Sequential substitutions in a nanobody against a Roadblock/LAMTOR2 domain-containing protein

The target was a Roadblock/LAMTOR2 domain-containing protein from Verrucomicrobiota. Structures and effects alike were computed: a structure prediction model's judgement of the interface, not an assay, decided how each mutant was labelled.

Target sequence: MFENIELSELEERGFIGAIACSSNGTVIESTSDDLEVFGSVLSYISQVADMIGEPFGMDSIEEVHLESANTKAVCIPQEEECLGMLCHSRANVDEILGELLT

Starting nanobody, numbered sequentially along the chain: QVQLQESGGGVVGPGGSLRLACAFSGRSLRLFPMAWFRQTPGEERDFVAAIKANGGSTSYGDFVEGRFTITRDNAKNTVNLQMNFLKPEDTADYYCAAKSVLNFDPDDLYWGQGTQVTVSS

Structure prediction before any mutation:
């Protein structure tokens, strides 16, 4: 009973793409071929988030969200990989991310 | 690279209980919705239970009738199916399945090898 999600419907809602990379930047899986640059920085994003959060007792950073006027990016760190998602700023990131993980 | 291995199947009397385990490796389990299916010879696989990657949201096939519980332990990379009040109709091969979160083909799943559950008097 996994839900069927159409990529084109997500794109209409502002989804740009998603990518999973190993901790060394190697692409594991991607929704398109043009996400490698984003994928290559996911482990660095995770490391900076850990450095920022440590003094404040933020244990096990679960999600990193970056927002600009036109684009949103999400990094979901794991032990040996990171998931990255890019969306247009109009997107409901939490809704789209929840649908990808169902 | 993703690998699934089921265990915990066996023979039990009607009304008995079994706990199935699915060992997940190769990727981080937190990023994968997981499910159990079952199959009798000559039939297609039937949906038993599913659990979302990001939390405790679960769903069950109608025949489960509140008797089974799916859980996940992302730290141990395992998913379990607790089966209570087993009936002869529950006799089947039980398969663990994982969904690729970035593959939009709903039929493109990773599968384990299965574990046999037999309920007999």

1. The first mutant carried asparagine 103 to serine, in the third complementarity-determining region (CDR3) of the starting nanobody, which served as the first parent. Asn103 made only marginal contact with the target's Glu29. In our computational screen, this substitution was predicted to leave binding unchanged. Ser103 had no lasting contact with the target, while the neighbouring binder residue Lys99 gained a hydrogen bond to the backbone of the target's Glu3. One small polar residue had replaced another at the edge of the interface, which probably explains the small effect. The parent was retained.

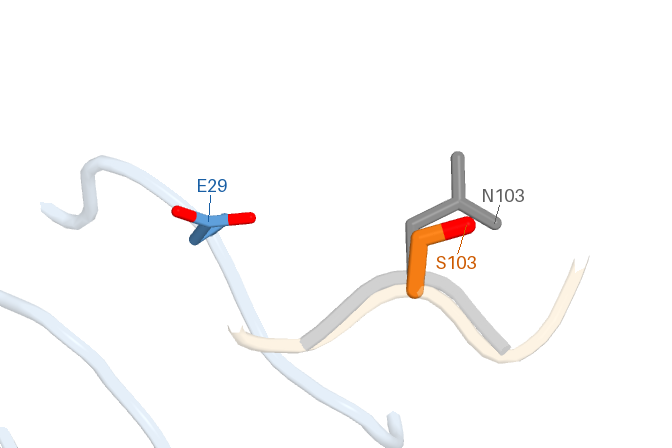
Close-up of asparagine 103 to serine, with the old side chain in gray, the new one in orange and the target's Glu29 in blue. In every panel, a dashed line is a polar contact in that particular model; the text follows the consensus of the predictions, so the two can differ.

2. The next substitution was lysine 99 to tyrosine, also in CDR3. In the parent, Lys99 lay against the target's Phe2, near the start of the target chain. Modelled in complex with the target, the mutant was seemingly a much weaker binder. The model could not place it reliably, so no new contacts can be described. Tyrosine keeps some polarity but lacks lysine's positive charge, and that loss may have mattered close to the acidic Glu3 of the target. The parent was unchanged.

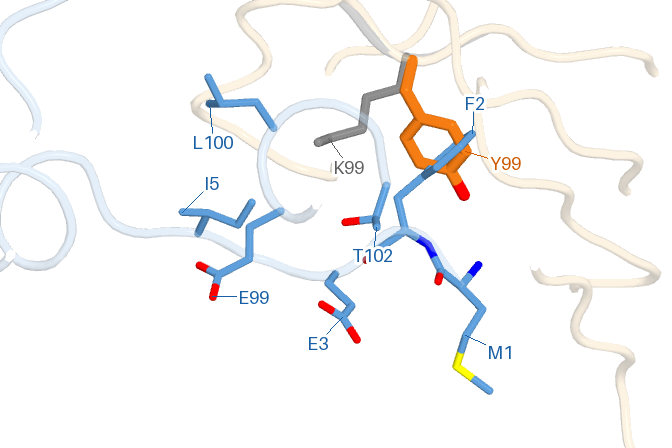
Close-up of lysine 99 to tyrosine, laid onto the earlier design's pose, with the target's Phe2, Glu3 and Thr102 among the residues drawn.

3. Three substitutions were then combined: serine 28 to threonine in CDR1, and serine 100 to arginine and leucine 102 to phenylalanine in CDR3. Ser28 had contacted the target's Gln78 and Glu81, with hydrogen bonds to both, the one to Glu81 through its own backbone. Ser100 had hydrogen-bonded to Glu29, and Leu102 had sat among Ala18, Ile19, Ala20, Glu29, Thr31 and Leu83 of the target. The likely effect of the triple substitution was weaker predicted binding. Phe102 kept all the contacts of Leu102, but Thr28 only grazed Gln78 and Glu81, and Arg100 held no stable contact. The lost hydrogen bonds may have contributed, although the combination does not show which substitution was responsible. The parent was kept.

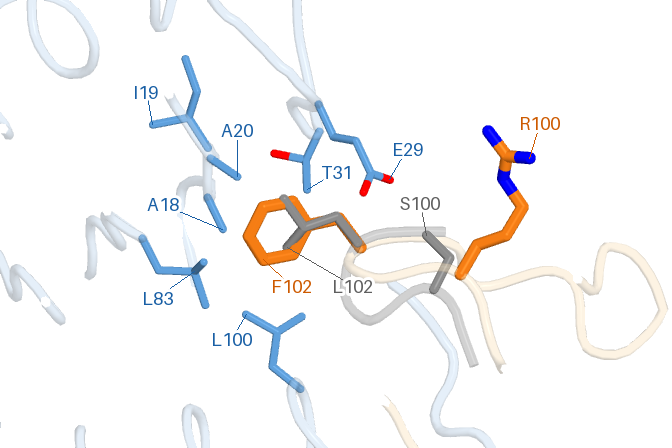
Close-up of leucine 102 to phenylalanine and serine 100 to arginine, with the target's Ala18, Ile19, Glu29 and Leu83 among the residues drawn.

4. Another triple mutant combined arginine 30 to lysine and leucine 31 to tyrosine in CDR1 with asparagine 54 to serine in CDR2. Arg30 had rested on the target's Gln78, Leu31 had touched Gln78, Glu81 and Leu83, and Asn54 had lain against Leu101. This mutant probably bound far less strongly, according to the prediction. Its placement on the target was too uncertain for new contacts to be read, so neither the cause nor the substitution responsible could be identified. The parent again remained in use.

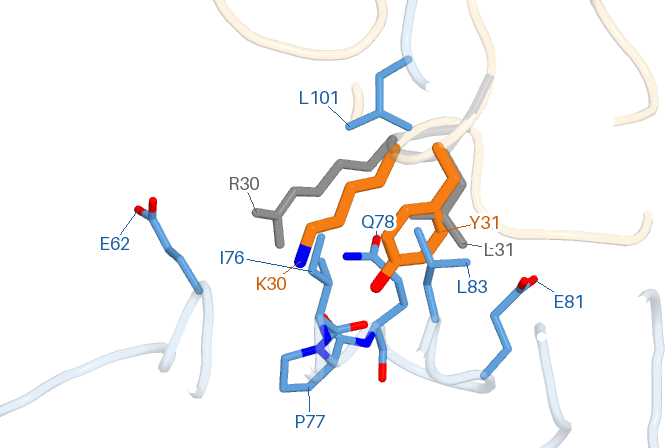
Close-up of leucine 31 to tyrosine and arginine 30 to lysine, laid onto the earlier design's pose, with the target's Gln78, Glu81 and Leu83 among the residues drawn.

5. Lysine 99 was next changed to phenylalanine, again removing the side chain that lay against the target's Phe2. In our computational screen, the substitution was predicted to weaken binding greatly. As with tyrosine at this position, the model gave no dependable pose. Phenylalanine could in principle have met Phe2 as one aromatic residue meets another, but it carries no charge. The shared result for the two aromatic residues is consistent with a need for lysine's charge. The parent was unchanged.

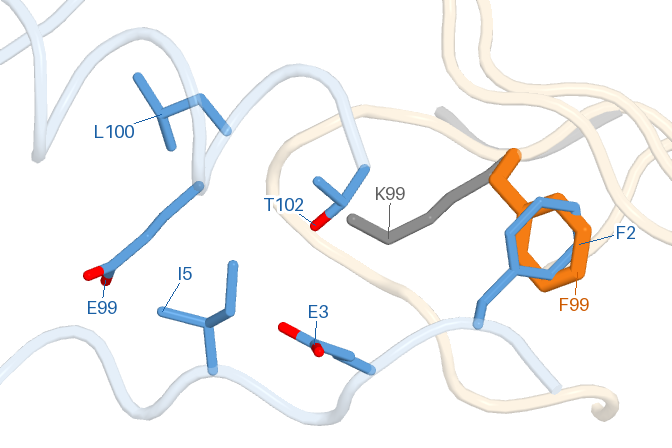
Close-up of lysine 99 to phenylalanine, laid onto the earlier design's pose, with the target's Phe2, Glu3 and Thr102 among the residues drawn.

6. Phenylalanine 104 to tyrosine followed, a change that adds a single hydroxyl group. Phe104, in CDR3, had been surrounded by the target's Ile5, Leu7, Leu10 and Leu100. Modelled in complex with the target, the Tyr104 mutant was seemingly a much weaker binder. Tyr104 kept Ile5 and Leu7 but lost Leu10 and Leu100, and in CDR1 the contacts of Arg27 and Ser28 with the target's Glu81 disappeared as well. A polar hydroxyl is probably poorly suited to such a greasy pocket. The parent was retained.

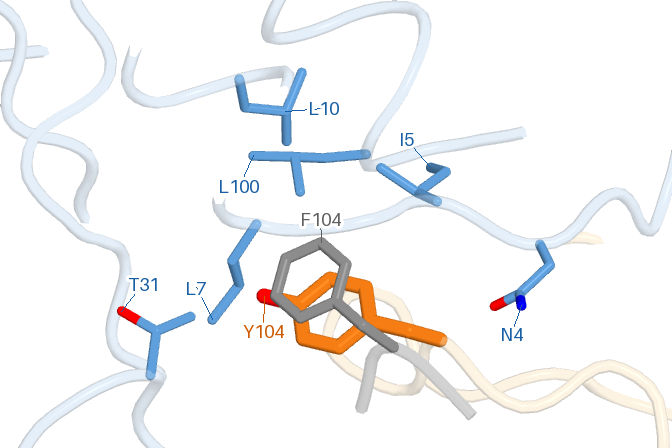
Close-up of phenylalanine 104 to tyrosine, with the target's Ile5, Leu7, Leu10 and Leu100 among the residues drawn.

7. Proline 33 to alanine came next, in CDR1. Pro33 had touched the target's Phe2 and Thr102. The likely effect of the substitution was that binding became stronger, by prediction. Ala33 retained Phe2 but no longer contacted Thr102, so the contacts alone do not account for the gain. Alanine is smaller and lacks proline's rigid ring, which may have let the loop settle more easily. Alanine 33 was carried forward, and this mutant became the parent.

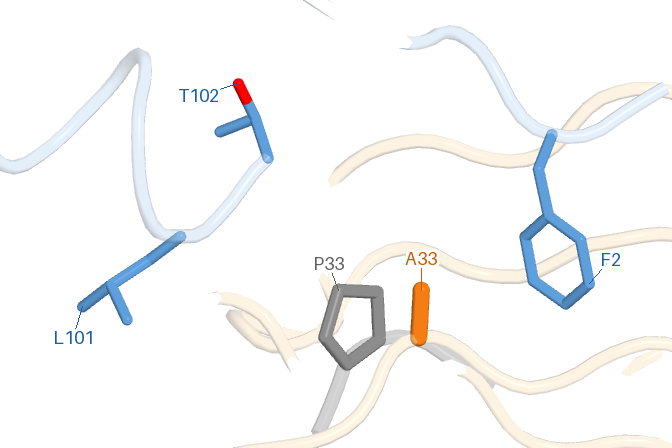
Close-up of proline 33 to alanine, with the target's Phe2, Leu101 and Thr102 drawn.

8. The new parent was then given arginine 30 to methionine in CDR1, together with alanine 98 to valine and leucine 109 to serine in CDR3. Arg30 had rested on the target's Gln78, Ala98 had made slight contact with Phe2, and Leu109 had been firmly against Phe2. The triple mutant probably bound less strongly, as modelled. Met30 still lay on Gln78 and Val98 still made slight contact with Phe2, while Ser109 was left with only a weak touch on it. Exchanging a nonpolar side chain for a small polar one beside Phe2 may have contributed, but the three effects cannot be separated. The Ala33 parent was kept.

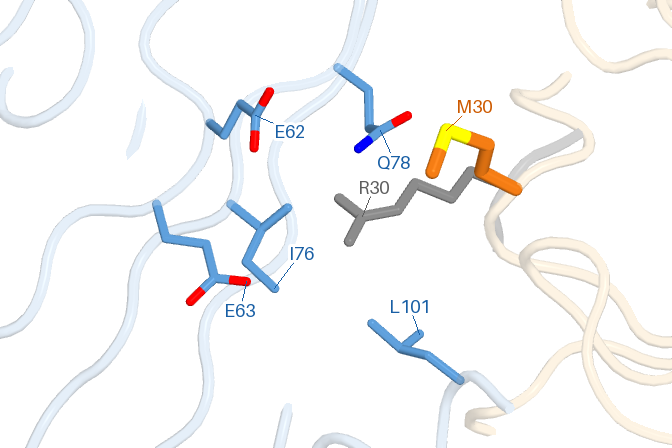
Close-up of arginine 30 to methionine, with the target's Glu63, Ile76 and Gln78 among the residues drawn.

9. Lysine 99 to phenylalanine was repeated in the Ala33 parent. Here Lys99 contacted the target's Phe2 and also hydrogen-bonded to Asn4. In our computational screen, the substitution was predicted to weaken binding greatly in this background too. Phe99 formed no stable contact with the target, and Ala33 lost its hold on Phe2, although the binder's Ala50 came to rest there. Phenylalanine cannot replace the hydrogen bond or the charge of lysine, which probably explains much of the loss. The parent did not change.

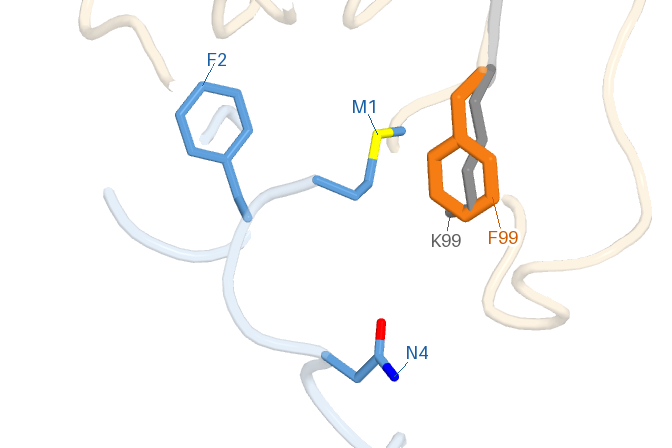
Close-up of lysine 99 to phenylalanine in the Ala33 background, with the target's Met1, Phe2 and Asn4 drawn.

10. Leucine 102 to methionine altered the centre of CDR3. Leu102 was enclosed by the target's Ala18, Ile19, Ala20, Glu29, Thr31 and Leu83. Modelled in complex with the target, the Met102 mutant was seemingly a weaker binder. Met102 preserved every one of these contacts and added Ser30, so the contact pattern offers no explanation. One possibility is that methionine's more flexible chain filled the site less well. The parent was retained.

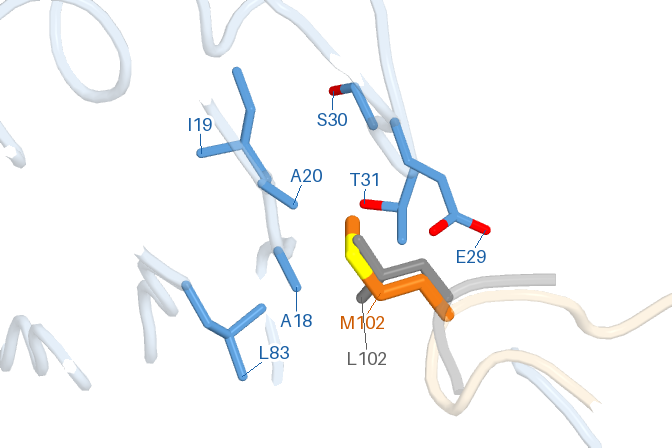
Close-up of leucine 102 to methionine, with the target's Ala18, Ile19, Ala20, Glu29, Ser30, Thr31 and Leu83 drawn.

11. In CDR1, leucine 31 to isoleucine exchanged one nonpolar side chain for another of equal size but different branching. Leu31 had lain against the target's Gln78, Glu81 and Leu83. The likely effect of the substitution was weaker predicted binding. Ile31 made only light contact with the same three residues, and Arg27 no longer lay against Glu81. The shape of isoleucine apparently fitted this surface less well. The Ala33 parent remained in place.

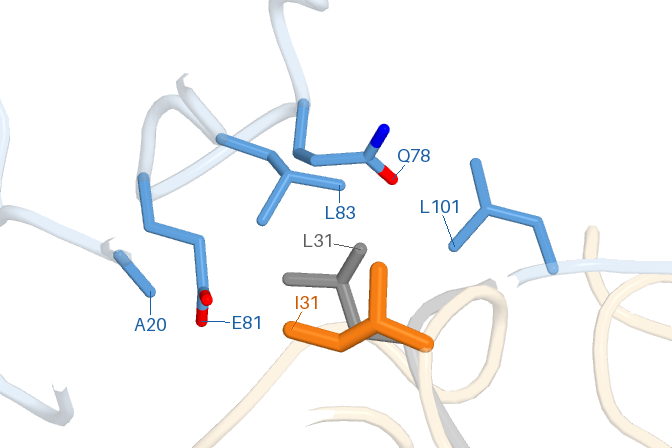
Close-up of leucine 31 to isoleucine, with the target's Gln78, Glu81 and Leu83 among the residues drawn.

12. Valine 101 to isoleucine enlarged a nonpolar CDR3 side chain that contacted the target's Leu101. The Ile101 mutant probably bound about as strongly as its parent, by prediction. Ile101 touched the target's Leu100 as well as Leu101, and the binder's Lys52 came into contact with Glu3. These additions brought no predicted benefit, perhaps because the nonpolar character of the position was already satisfied. The parent was unchanged.

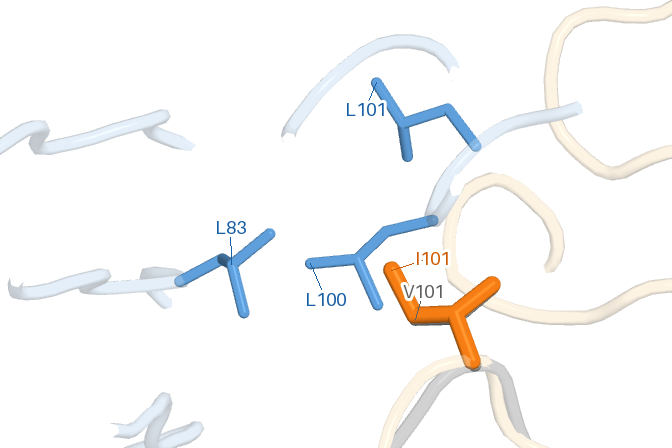
Close-up of valine 101 to isoleucine, with the target's Leu83, Leu100 and Leu101 drawn.

13. Valine 101 to isoleucine was then combined with alanine 33 to lysine in CDR1 and lysine 52 to leucine in CDR2. Ala33 had touched the target's Phe2, Lys52 had formed a salt bridge with Glu3 and contacted Thr102, and Val101 had lain against Leu101. In our computational screen, the combination was predicted to leave binding unchanged. Lys33 still met Phe2, Leu52 kept Thr102 without the salt bridge, and Ile101 moved to Leu100. The new lysine may have offset the charge lost at position 52, though the combination cannot establish this. The parent was kept.

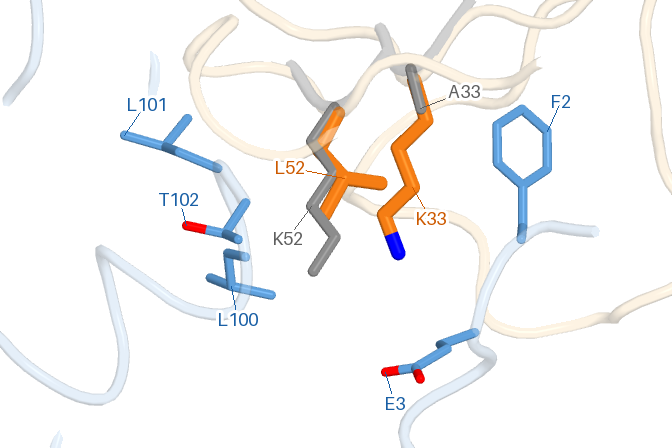
Close-up of alanine 33 to lysine and lysine 52 to leucine, with the target's Phe2, Glu3 and Thr102 among the residues drawn.

14. Position 31 was revisited with leucine 31 to phenylalanine. As before, Leu31 contacted the target's Gln78, Glu81 and Leu83. Modelled in complex with the target, the Phe31 mutant was seemingly a stronger binder. Phe31 kept all three contacts and added Ile76 and Cys82, while the binder's Ala97 settled against Phe2. The larger aromatic side chain probably covered more of this largely nonpolar patch. Phenylalanine 31 joined alanine 33 in the new parent.

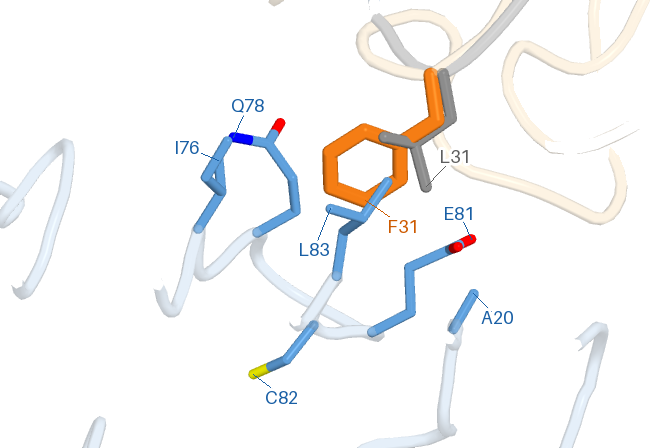
Close-up of leucine 31 to phenylalanine, with the target's Ile76, Gln78, Glu81, Cys82 and Leu83 among the residues drawn.

15. Three substitutions were made together in this parent: alanine 53 to tryptophan in CDR2, with asparagine 103 to serine and leucine 109 to isoleucine in CDR3. Ala53 had lain against the target's Leu101, Asn103 had scarcely met Glu29, and Leu109 had contacted Phe2. The likely effect of the combination was stronger predicted binding. Trp53 reached Ile76, Leu97 and Leu101, its side chain hydrogen-bonded to the backbone of Leu97, and its backbone bonded to that of Thr102. Ser103 and Ile109 kept the contacts of their predecessors. Elsewhere, Arg30 gained a salt bridge with Glu63. The large aromatic surface of tryptophan is a plausible source of the gain, but the three substitutions were not separated. All three were carried forward in the new parent.

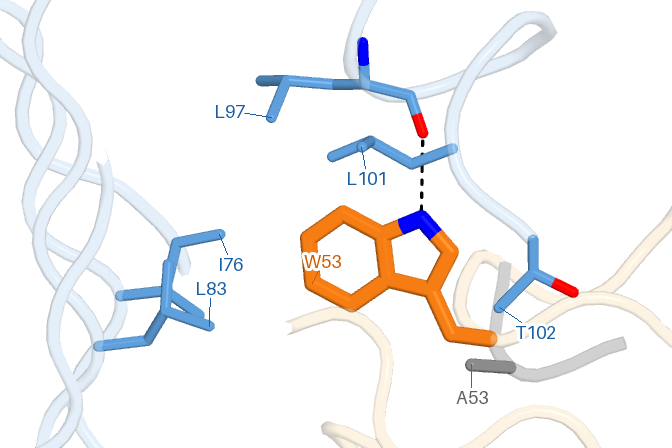
Close-up of alanine 53 to tryptophan, with the target's Ile76, Leu83, Leu97, Leu101 and Thr102 drawn.

16. Tryptophan 53 to tyrosine tested a smaller aromatic residue at the same position, where Trp53 held the contacts just described. The Tyr53 mutant probably bound far less strongly, as predicted. Tyr53 met only the target's Leu100 and Leu101, losing Ile76, Leu97 and both hydrogen bonds. The binder's Asn54 also lost its hydrogen bond to the backbone of Leu97. Tyrosine was probably too small to span the same surface. The Trp53 parent was retained.

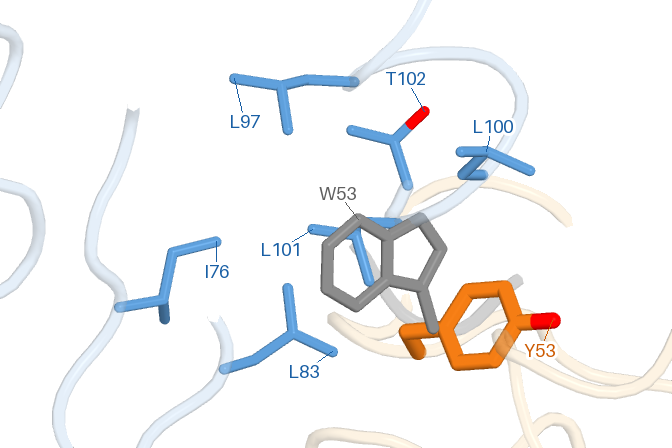
Close-up of tryptophan 53 to tyrosine, with the target's Ile76, Leu97, Leu100, Leu101 and Thr102 among the residues drawn.

17. Lysine 52 to leucine was next made alone. In this parent, Lys52 formed a salt bridge with the target's Glu3, hydrogen-bonded to the backbone of Glu99 and Leu101, and contacted Thr102. In our computational screen, the substitution was predicted to weaken binding greatly. Leu52 kept only Thr102, and the neighbouring Trp53 lost its backbone hydrogen bond to that residue. Leucine can supply neither the charge nor the hydrogen bonds, a likely reason for the loss. The parent was unchanged.

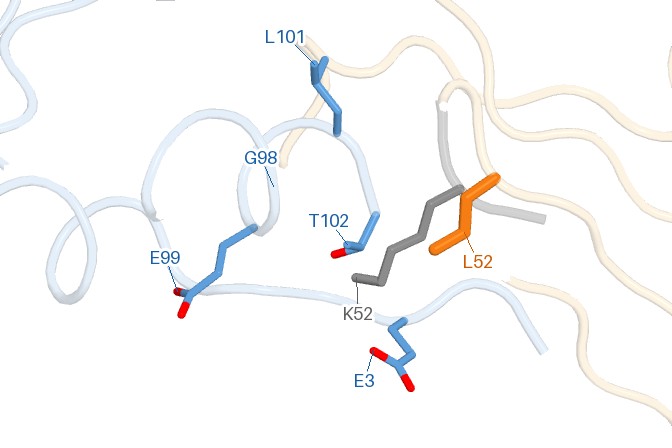
Close-up of lysine 52 to leucine, with the target's Glu3, Gly98, Glu99, Leu101 and Thr102 drawn.

18. Phenylalanine 31 to threonine replaced the aromatic side chain that lay across the target's Ile76, Gln78, Glu81, Cys82 and Leu83. Modelled in complex with the target, the Thr31 mutant was seemingly a much weaker binder. No trustworthy pose emerged, so its contacts remain unknown. Threonine is small and partly polar, and probably could not cover the patch that phenylalanine had filled. The parent stood.

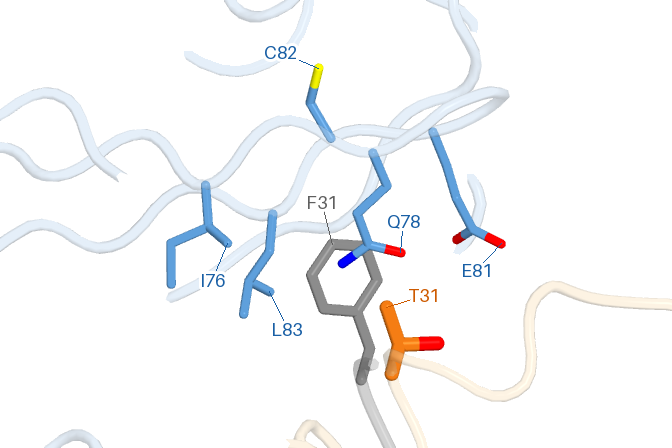
Close-up of phenylalanine 31 to threonine, with the target's Ile76, Gln78, Glu81, Cys82 and Leu83 drawn.

The overall best design was therefore the parent established in paragraph 15, which carried phenylalanine 31, alanine 33, tryptophan 53, serine 103 and isoleucine 109. It was predicted to bind far more strongly than the starting nanobody.

Final nanobody: QVQLQESGGGVVGPGGSLRLACAFSGRSLRFFAMAWFRQTPGEERDFVAAIKWNGGSTSYGDFVEGRFTITRDNAKNTVNLQMNFLKPEDTADYYCAAKSVLSFDPDDIYWGQGTQVTVSS

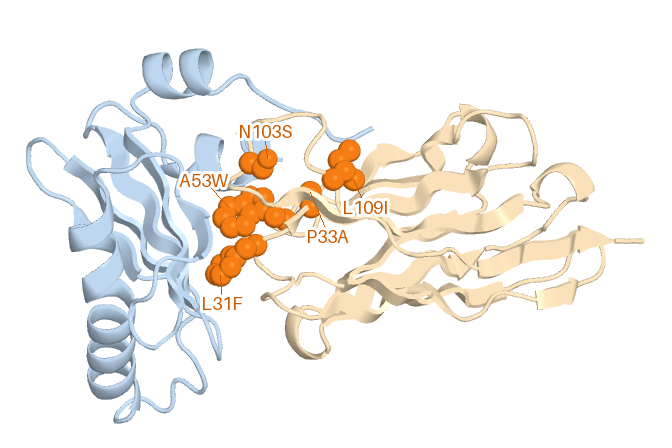
The whole final complex, with the target in pale blue, the binder in pale orange and the side chains that differ from the start shown as orange spheres.

Taken together, the predictions favoured a binder that combined large nonpolar side chains with well-placed lysines. At position 31, phenylalanine suited the patch around the target's Ile76, Cys82 and Leu83; leucine was weaker, isoleucine weaker still, and threonine a poor substitute for phenylalanine. At position 53, tryptophan was strongly preferred to tyrosine, although its advantage over alanine was seen only alongside two other changes. Position 104 called for phenylalanine, without tyrosine's hydroxyl, among the target's leucines. Leucine was preferred to methionine at position 102, for reasons the contacts did not reveal.

Lysine 99, beside Phe2 and Asn4, should be kept, since aromatic replacements were predicted to be costly in both backgrounds tried. Lysine 52, facing Glu3, also appeared important once tryptophan 53 was present, although its loss had been tolerated in an earlier combination. At position 33, alanine was favoured over proline. Valine and isoleucine were interchangeable at position 101, as were asparagine and serine at position 103. Position 109 accepted isoleucine within a favourable combination, whereas serine appeared only in an unfavourable one. The roles of Ser28, Arg30, Asn54 and Ser100 were never isolated, so keeping them is a cautious choice. The main changes to avoid were the removal of either lysine, added polarity at position 104, and smaller side chains at positions 31 and 53.